The target was a VTC domain-containing protein from Lachnospiraceae, and the sequence used may represent just one domain of it. Its binding site combined a helical surface with neighbouring strands and loops.

Target sequence: MKYVMYNEENNVINYDDYDRIREKIQEKYKRDGRETAIRKVKFVENRYKSSKDENIENKPIFSLCMRLDELSTYYLEKKSRQNGVIYKAFVNLTKEECSKILEKDIEWLKNSKKSLMREFYLYLTINHLELATVMEYRRVVYDRPGKFCIVFNEDIKRAVDQTAGLLDESIQMFDCLSCDKVIMSYKKIIKIPRALNHILNISNEPSYEVAFSL

Starting design, a minibinder of 68 residues: GSKDIIKRDKDGNILYLIIITKNGNTYIFDFTKATDRVSVVLQRDKDGDIIYVYVVTEKKIYKYTVKQ

Structure prediction before any mutation:
């Protein structure tokens, strides 16, 4: 089963704080961050067809994701939120599967053995969805098994050409106003050590709505 | 339009789906005893009323019509 679900806490920090936090993590724990570049495209609903009575908080967002720095890793991501908590589920895709979805060849999803893909099929068929602008960001992970796992999403960019495709070899990108911020995430199950919590306590922005938009 | 409320456990699994129709009817889907992983998909008409609930399991998709 390639379906993975977890929840997380999210904080928005500026780059000065991000740099300071990284230095202290590396000094305290003697570890470099592991970096991966992510490219993502979200499926968004046409606003003119959306019901005004719909509870937006309960509506999931599906995205196609690509890891740029690894051997051809693609996945379908579902994000849900409830009461300030983000819930994520994902399933791996082959490049061919990803390409088929982008070309609107989706009937194969209907009978997939992976329930997330069947759910996605229903979502695609009962809603009027468009592809949002392709985004890219750098994901930096600091972890110590059994102690902590902290993820930074930084250098958030959007494609200049709103018609650019996820699988295009090269995409011209630009920074947006929200892209000068870093999203710091950690899993709620893992209690953060007091020393690390002291390092992290400089965040002061509501975070889950920005993280959900990513 | 209809309202929906979803309750989840700490891992994000759906426990309850509660639907309140525009006419005040309340429907509760209880997933606490489900043996499969469950997801729900809601279909609304243009007035925002929930007309179908799809329950997606590992084996099958179940479709329920919502009476208003």
């Amino acid at each position: 089963m390639k379906y993975v679900m977890y929840n997380e806490e999210n904080n928005v920090i500026n780059y000065d704080d991000y740099d300071r936090i990284r230095e202290k993590i590396q000094e305290k724990y003697k570890r470099d961050g592991r970096e991966t570049a992510i490219r993502k495209v979200k499926f968004v609903e046409n606003r003119y067809k959306s019901s005004k009575d719909e509870n937006i908080e309960n509506k999931p967002i599906f995205s196609l994701c690509m890891r740029l720095d690894e051997l051809s890793t693609y996945y379908l991501e579902k994000k849900s939120r409830q009461n300030g908590v983000i819930y994520k589920a994902f399933v791996n895709l082959t490049k061919e599967e990803c390409s088929k979805i982008l070309e609107k060849d989706i009937e194969w999803l209907k009978n997939s053995k992976k329930s997330l893909m069947r759910e996605f099929y229903l979502y695609l068929t009962i809603n009027h969805l468009e592809l949002a602008t392709v985004m890219e960001y750098r994901r930096v992970v600091y972890d110590r098994p059994g102690k902590f796992c902290i993820v930074f999403n930084e250098d958030i960019k959007r494609a200049v050409d709103q018609t650019a495709g996820l699988l295009d070899e090269s995409i011209q990108m630009f920074d947006c106003l929200s892209c000068d911020k870093v999203i710091m995430s950690y899993k709620k199950i893992i209690k953060i050590p007091r020393a690390l919590n002291h390092i992290l306590n400089i965040s002061n922005e509501p975070s889950y709505e920005v993280a959900f938009s990513l | 339009g209809s309202k929906d409320i979803i309750k989840r456990d700490k891992d994000g699994n759906i426990l309850y789906l509660i639907i309140i129709t525009k006419n005040g009817n309340t429907y509760i889907f209880d997933f606490t005893k489900a043996t499969d992983r469950v997801s729900v998909v809601l279909q609304r008409d243009k007035d925002g009323d929930i007309i179908y609930v799809y329950v997606v399991t590992e084996k099958k998709i179940y479709k329920y019509t919502v009476k208003q």

One part of the site was a helix carrying target residues S115, R118, E119, L122 and I126. In the starting design, the binder's fourth, fifth and sixth strands lay against this helix. The binder's first strand and nearby loops met the other part, which included target M5, D53, N58, Q82 and Y87. Every structure and every effect on binding described here was computed, not measured.

## Variant 1: G12F

G12F, in the loop after the binder's first strand, ranked better than the starting design. The glycine had only grazed target M5 and Y87, whereas the phenylalanine settled against both and also reached target S80. An aromatic ring is a natural partner for methionine and tyrosine, and it probably covered surface that glycine had left open. The gain came even though binder D4 lost a backbone hydrogen bond to target N58 and binder R8 lost its packing against target Y87. G12F was carried forward.

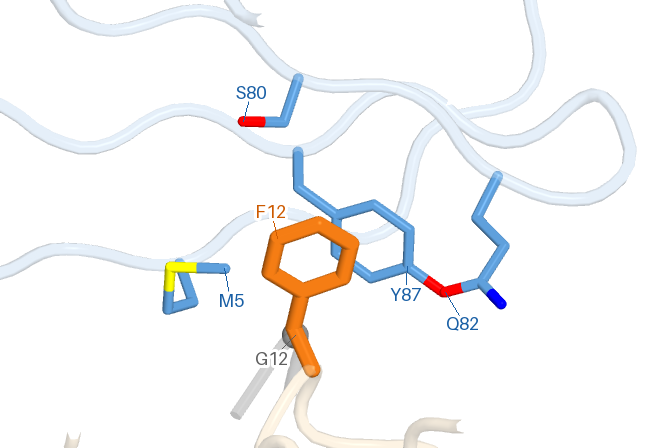
G12F beside target M5, S80, Q82 and Y87, with the old side chain in gray, the new one in orange and the target's residues in blue. Here and below, any dashes link polar atoms that lie close in one sampled model; only those that persist from model to model count as bonds in the text.

## Variant 2: F12Q

With F12Q, predicted binding was greatly reduced relative to the best design so far. The glutamine still lay against target M5 and Y87 but no longer against S80. Elsewhere, binder R8 lost its packing with target Q82, while binder D4 gained a backbone hydrogen bond to target N55 and packing with N58. Simply reaching this patch was apparently not enough, and a flexible polar amide was probably a poor substitute for a broad nonpolar ring. F12 stayed.

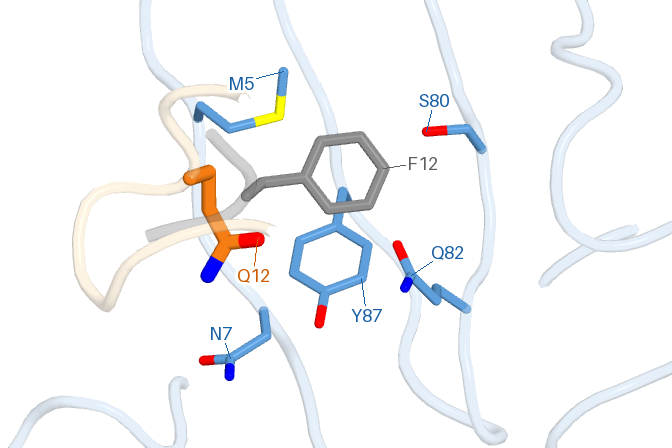
F12Q, shown with target M5, N7, S80, Q82 and Y87.

## Variant 3: R44M

R44M, on the binder's fourth strand, underperformed in silico and was dropped. The arginine had rested against target E54, while the methionine found no lasting partner. The backbone hydrogen bond from binder G1 to target D53 also disappeared. Removing a positive charge beside an acidic loop may have contributed, but the cost could equally have come from methionine itself or from the lost contact at the binder's N terminus.

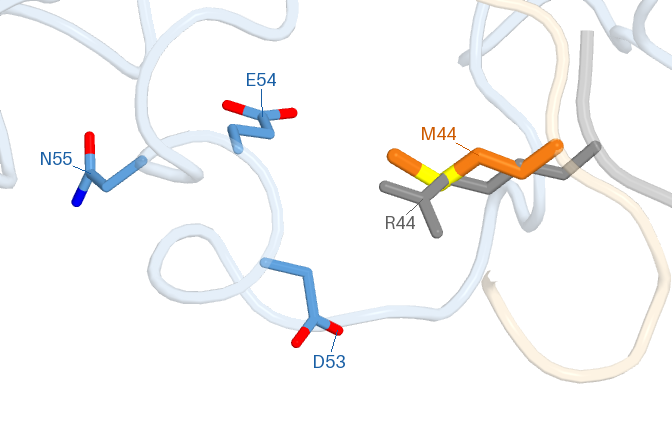
R44M near target D53, E54 and N55.

## Variant 4: R8I

The change R8I, on the binder's first strand, was predicted to be harmful. In the best design so far, the arginine both lay against target Q82 and hydrogen-bonded to it. The isoleucine merely brushed target Y87, and binder F12 traded its contact with target S80 for one with N7. A short, branched hydrocarbon has neither the reach nor the hydrogen-bond donors of arginine, which may explain the result, although the altered seating of F12 could also have mattered. R8 was retained.

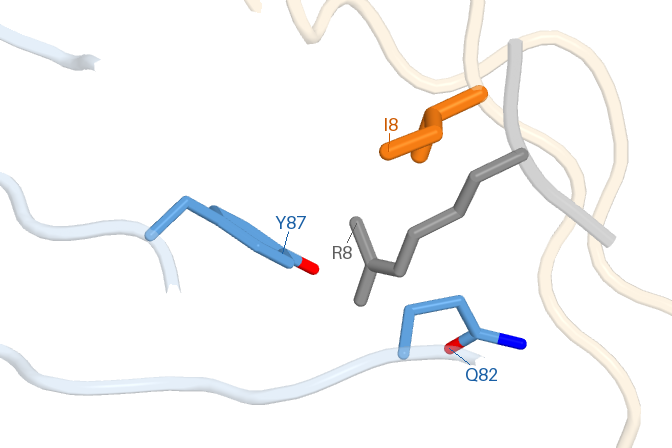
R8I with target Q82 and Y87.

## Variant 5: D4Q

D4Q, earlier on the same strand, ranked worse than the best design so far and was not kept. The aspartate's hydrogen bond to target N58 gave way to a glancing contact. In addition, binder G1 lost its backbone hydrogen bond to target D53, and binder R44 came away from target E54. The longer side chain may have unsettled this edge of the interface, so the penalty could not be assigned to the N58 bond alone.

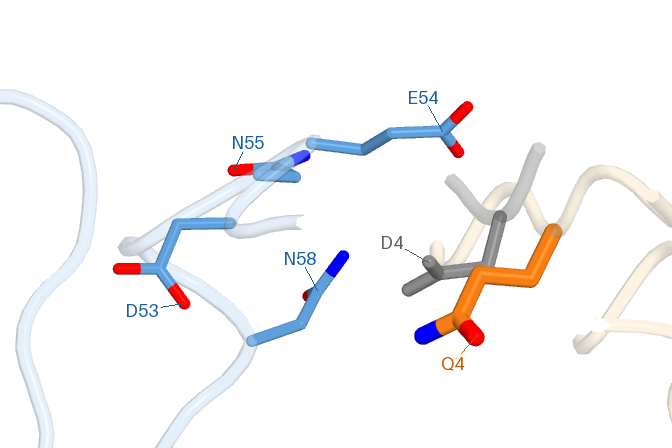
D4Q alongside target D53, E54, N55 and N58.

## Variant 6: I61T

I61T, on the binder's sixth strand, outperformed the best design so far in silico. The isoleucine had leaned on target R118 and L122, and the threonine replaced that packing with a hydrogen bond to R118. Threonine keeps the branched shape that suits a strand and adds a hydroxyl, plausibly a better match for the polar end of an arginine. Binder F12 also gained contact with target Q82, and binder R37 with target M5, so part of the benefit may have arisen elsewhere. The best design so far now carried G12F+I61T.

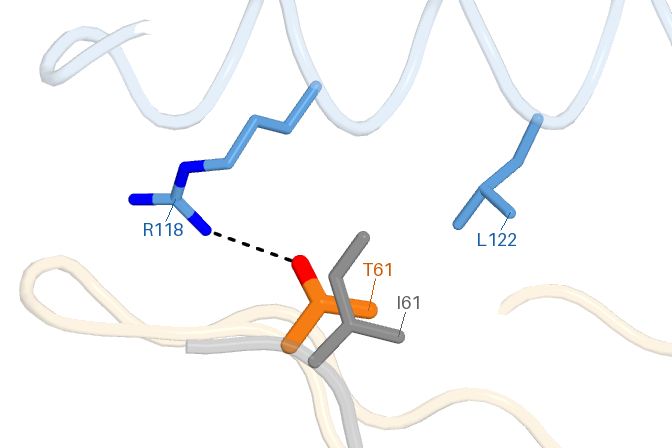
I61T next to target R118 and L122.

## Variant 7: V56Q

The predicted effect of V56Q, on the binder's fifth strand, was strongly negative. The valine had sat against S115 and E119 on the target helix. The variant could not be placed reliably on the target, so there were no new contacts to interpret. One possibility is that a long polar side chain fitted badly where a compact one had let strand and helix meet. V56 was kept.

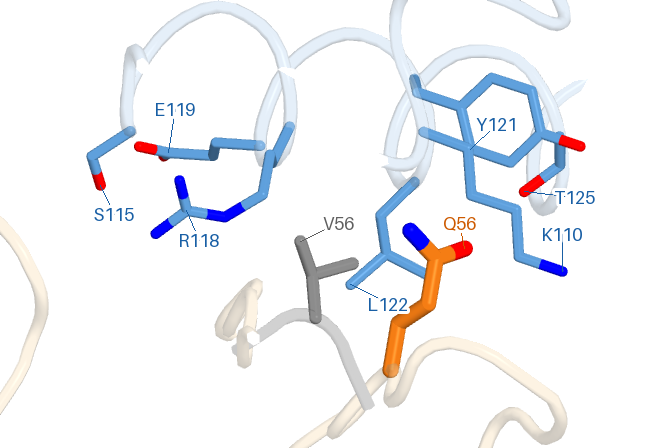
V56Q with nearby target residues, including S115, R118, E119 and L122.

## Variant 8: D11N

D11N left predicted binding essentially unchanged. In the binder loop beside F12, the aspartate had made only faint contact with target M5, and the asparagine was similarly marginal against target M5 and Y87. The negative charge seemed to matter little at this peripheral position, and the change was not adopted.

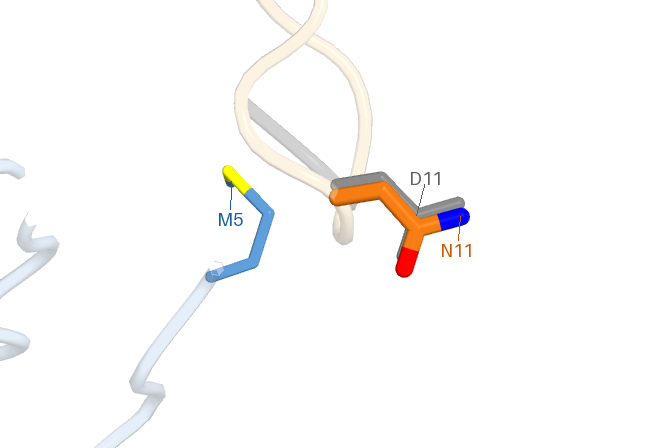
D11N beside target M5.

## Variant 9: E58R

The charge reversal E58R ranked about level with the best design so far and was not carried forward. Both the old and the new residue in this binder loop made a backbone hydrogen bond to target R118. A main-chain interaction can survive a very different side chain, which probably explains why even an arginine was tolerated near the target's own.

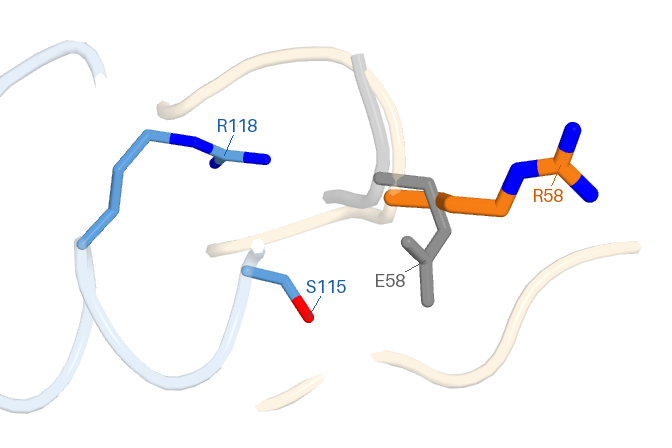
E58R with target S115 and R118.

## Variant 10: V56N

V56N reduced predicted binding, and the valine again stayed. The asparagine kept contact with target E119 but lost the one that valine had made with target S115. Asparagine is more polar than valine and less suited to a strand. Together with V56Q, this suggested that the position favored a compact nonpolar side chain over an amide, even though its target neighbours were polar.

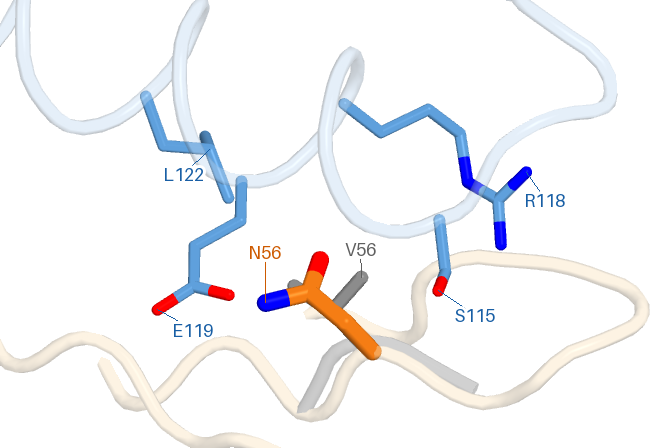
V56N facing target S115, R118, E119 and L122.

## Variant 11: K59E

K59E was predicted to be harmless, but offered no gain and was set aside. Lysine and glutamate alike only skimmed target R118 from this binder loop. An acid near an arginine might look attractive, but no salt bridge appeared, and exposed charges that do not pair closely often contribute little.

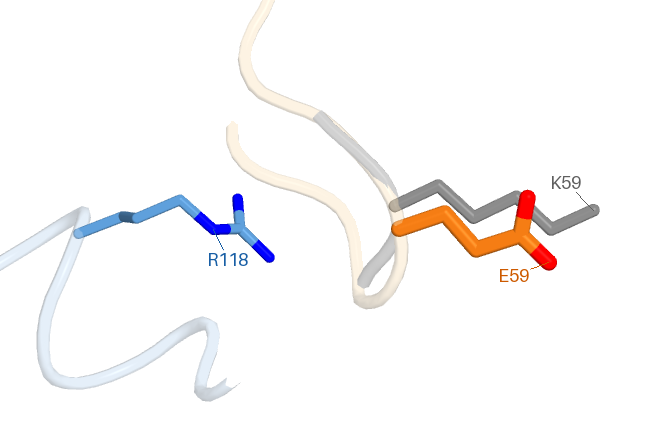
K59E near target R118.

## Variant 12: R37I

Predicted binding was about the same with R37I, in the loop before the binder's fourth strand. The arginine had lain against target Y3 and M5, whereas the isoleucine made no persistent contact. Meanwhile, binder V38 gained packing with target S115, and binder K60 a backbone hydrogen bond to target R118. These may have offset the loss, or the arginine's contacts may have been worth little. The change was not kept.

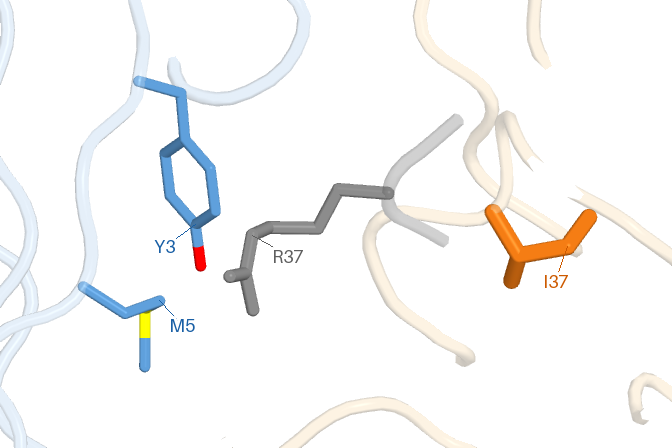
R37I with target Y3 and M5.

## Variant 13: R37K

R37K ranked neither better nor worse than the best design so far, which stayed as it was. The lysine preserved the charge but not the contacts with target Y3 and M5, while binder R8 picked up a hydrogen bond to target Q82. Since both isoleucine and lysine gave up the arginine's packing without an evident penalty, that packing appeared dispensable.

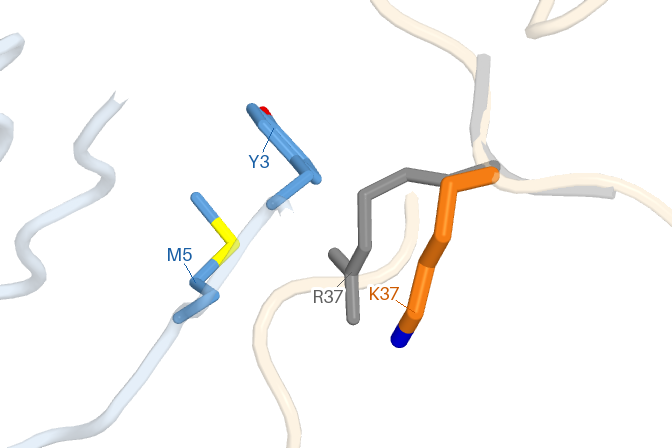
R37K beside target Y3 and M5.

## Variant 14: D4S

The predicted effect of D4S was neutral, and the aspartate was retained. The serine lost the hydrogen bond to target N58 and formed no stable contact in its place. This argued against that bond being essential, and suggested that the earlier D4Q penalty had reflected glutamine itself or the design as it stood before I61T.

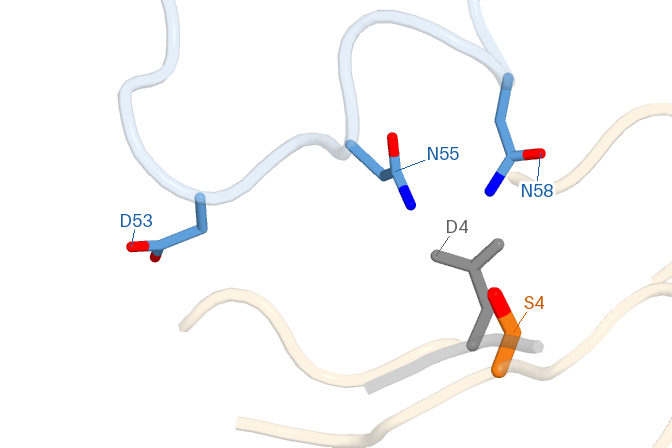
D4S near target D53, N55 and N58.

## Variant 15: D4H

D4H performed on a par with the best design so far in silico and was not taken forward. Instead of hydrogen-bonding to target N58, the histidine made only light contact with target N55 and N58. With both a small serine and a larger ring tolerated, size alone seemed an unlikely explanation for the result with glutamine.

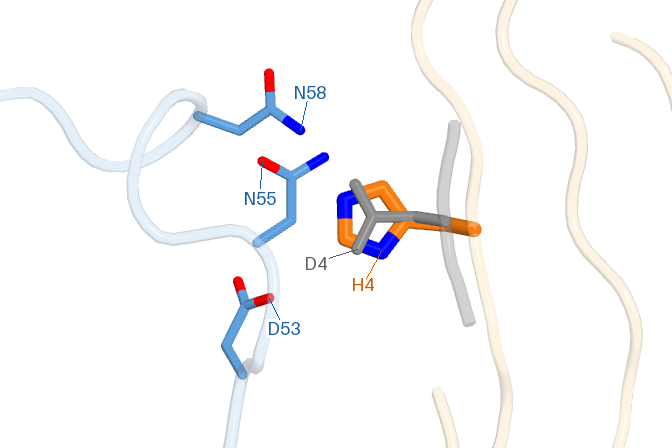
D4H with target D53, N55 and N58.

## Variant 16: R44H

With R44H, predicted binding was effectively unchanged, and R44 stayed. The histidine gave up the arginine's contact with target E54. Binder D4 also lost its hydrogen bond to target N58, while binder R8 gained one to target Q82. Histidine is mostly uncharged, so a positive charge did not seem to be required here. The contacts did not clearly explain why methionine had fared worse, though it had been tried before I61T was present.

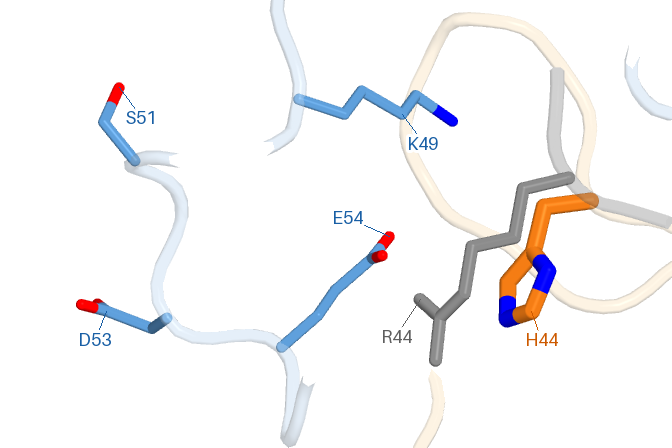
R44H alongside target K49, S51, D53 and E54.

## The final design and what the target favored

The best design overall was G12F+I61T. It ranked far better than the starting design, and its interface was predicted with confidence.

Final sequence: GSKDIIKRDKDFNILYLIIITKNGNTYIFDFTKATDRVSVVLQRDKDGDIIYVYVVTEKKTYKYTVKQ

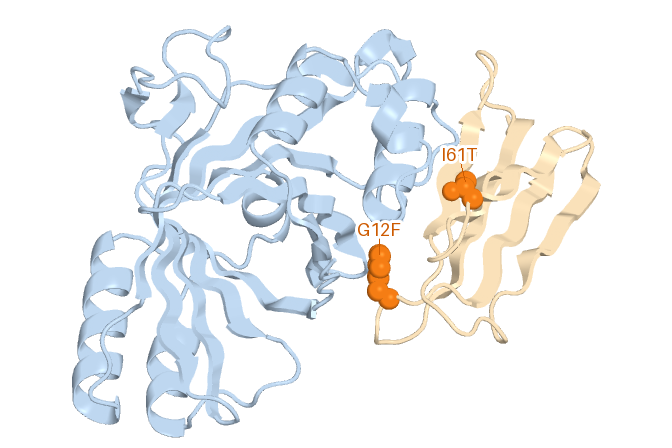
The whole final complex, with the target in pale blue, the binder in pale orange and the side chains changed by G12F+I61T as orange spheres.

The predictions favored a binder that engaged both parts of the site. At binder position 12, they preferred an aromatic ring against target M5, S80, Q82 and Y87. Along the target helix, they favored a compact nonpolar residue at binder position 56, against target S115 and E119, and a small hydrogen-bonding residue at binder position 61, facing target R118. Binder V41, Q43 and Y54 covered the nonpolar patch of target L122, Y123 and I126, binder S39 hydrogen-bonded to target E119, and binder I6 lay against target N58, although none of these was varied. Binder T57 and E58 added backbone hydrogen bonds to target R118.

The changes to avoid, by these predictions, were above all glutamine at binder position 12 or 56, and also asparagine at 56. Isoleucine at binder position 8, glutamine at 4 and methionine at 44 were unfavorable in the design in which they were tried, though positions 4 and 44 later accepted other residues. Binder positions 11, 37, 58 and 59 tolerated the changes made there, and altering their charge brought no predicted benefit.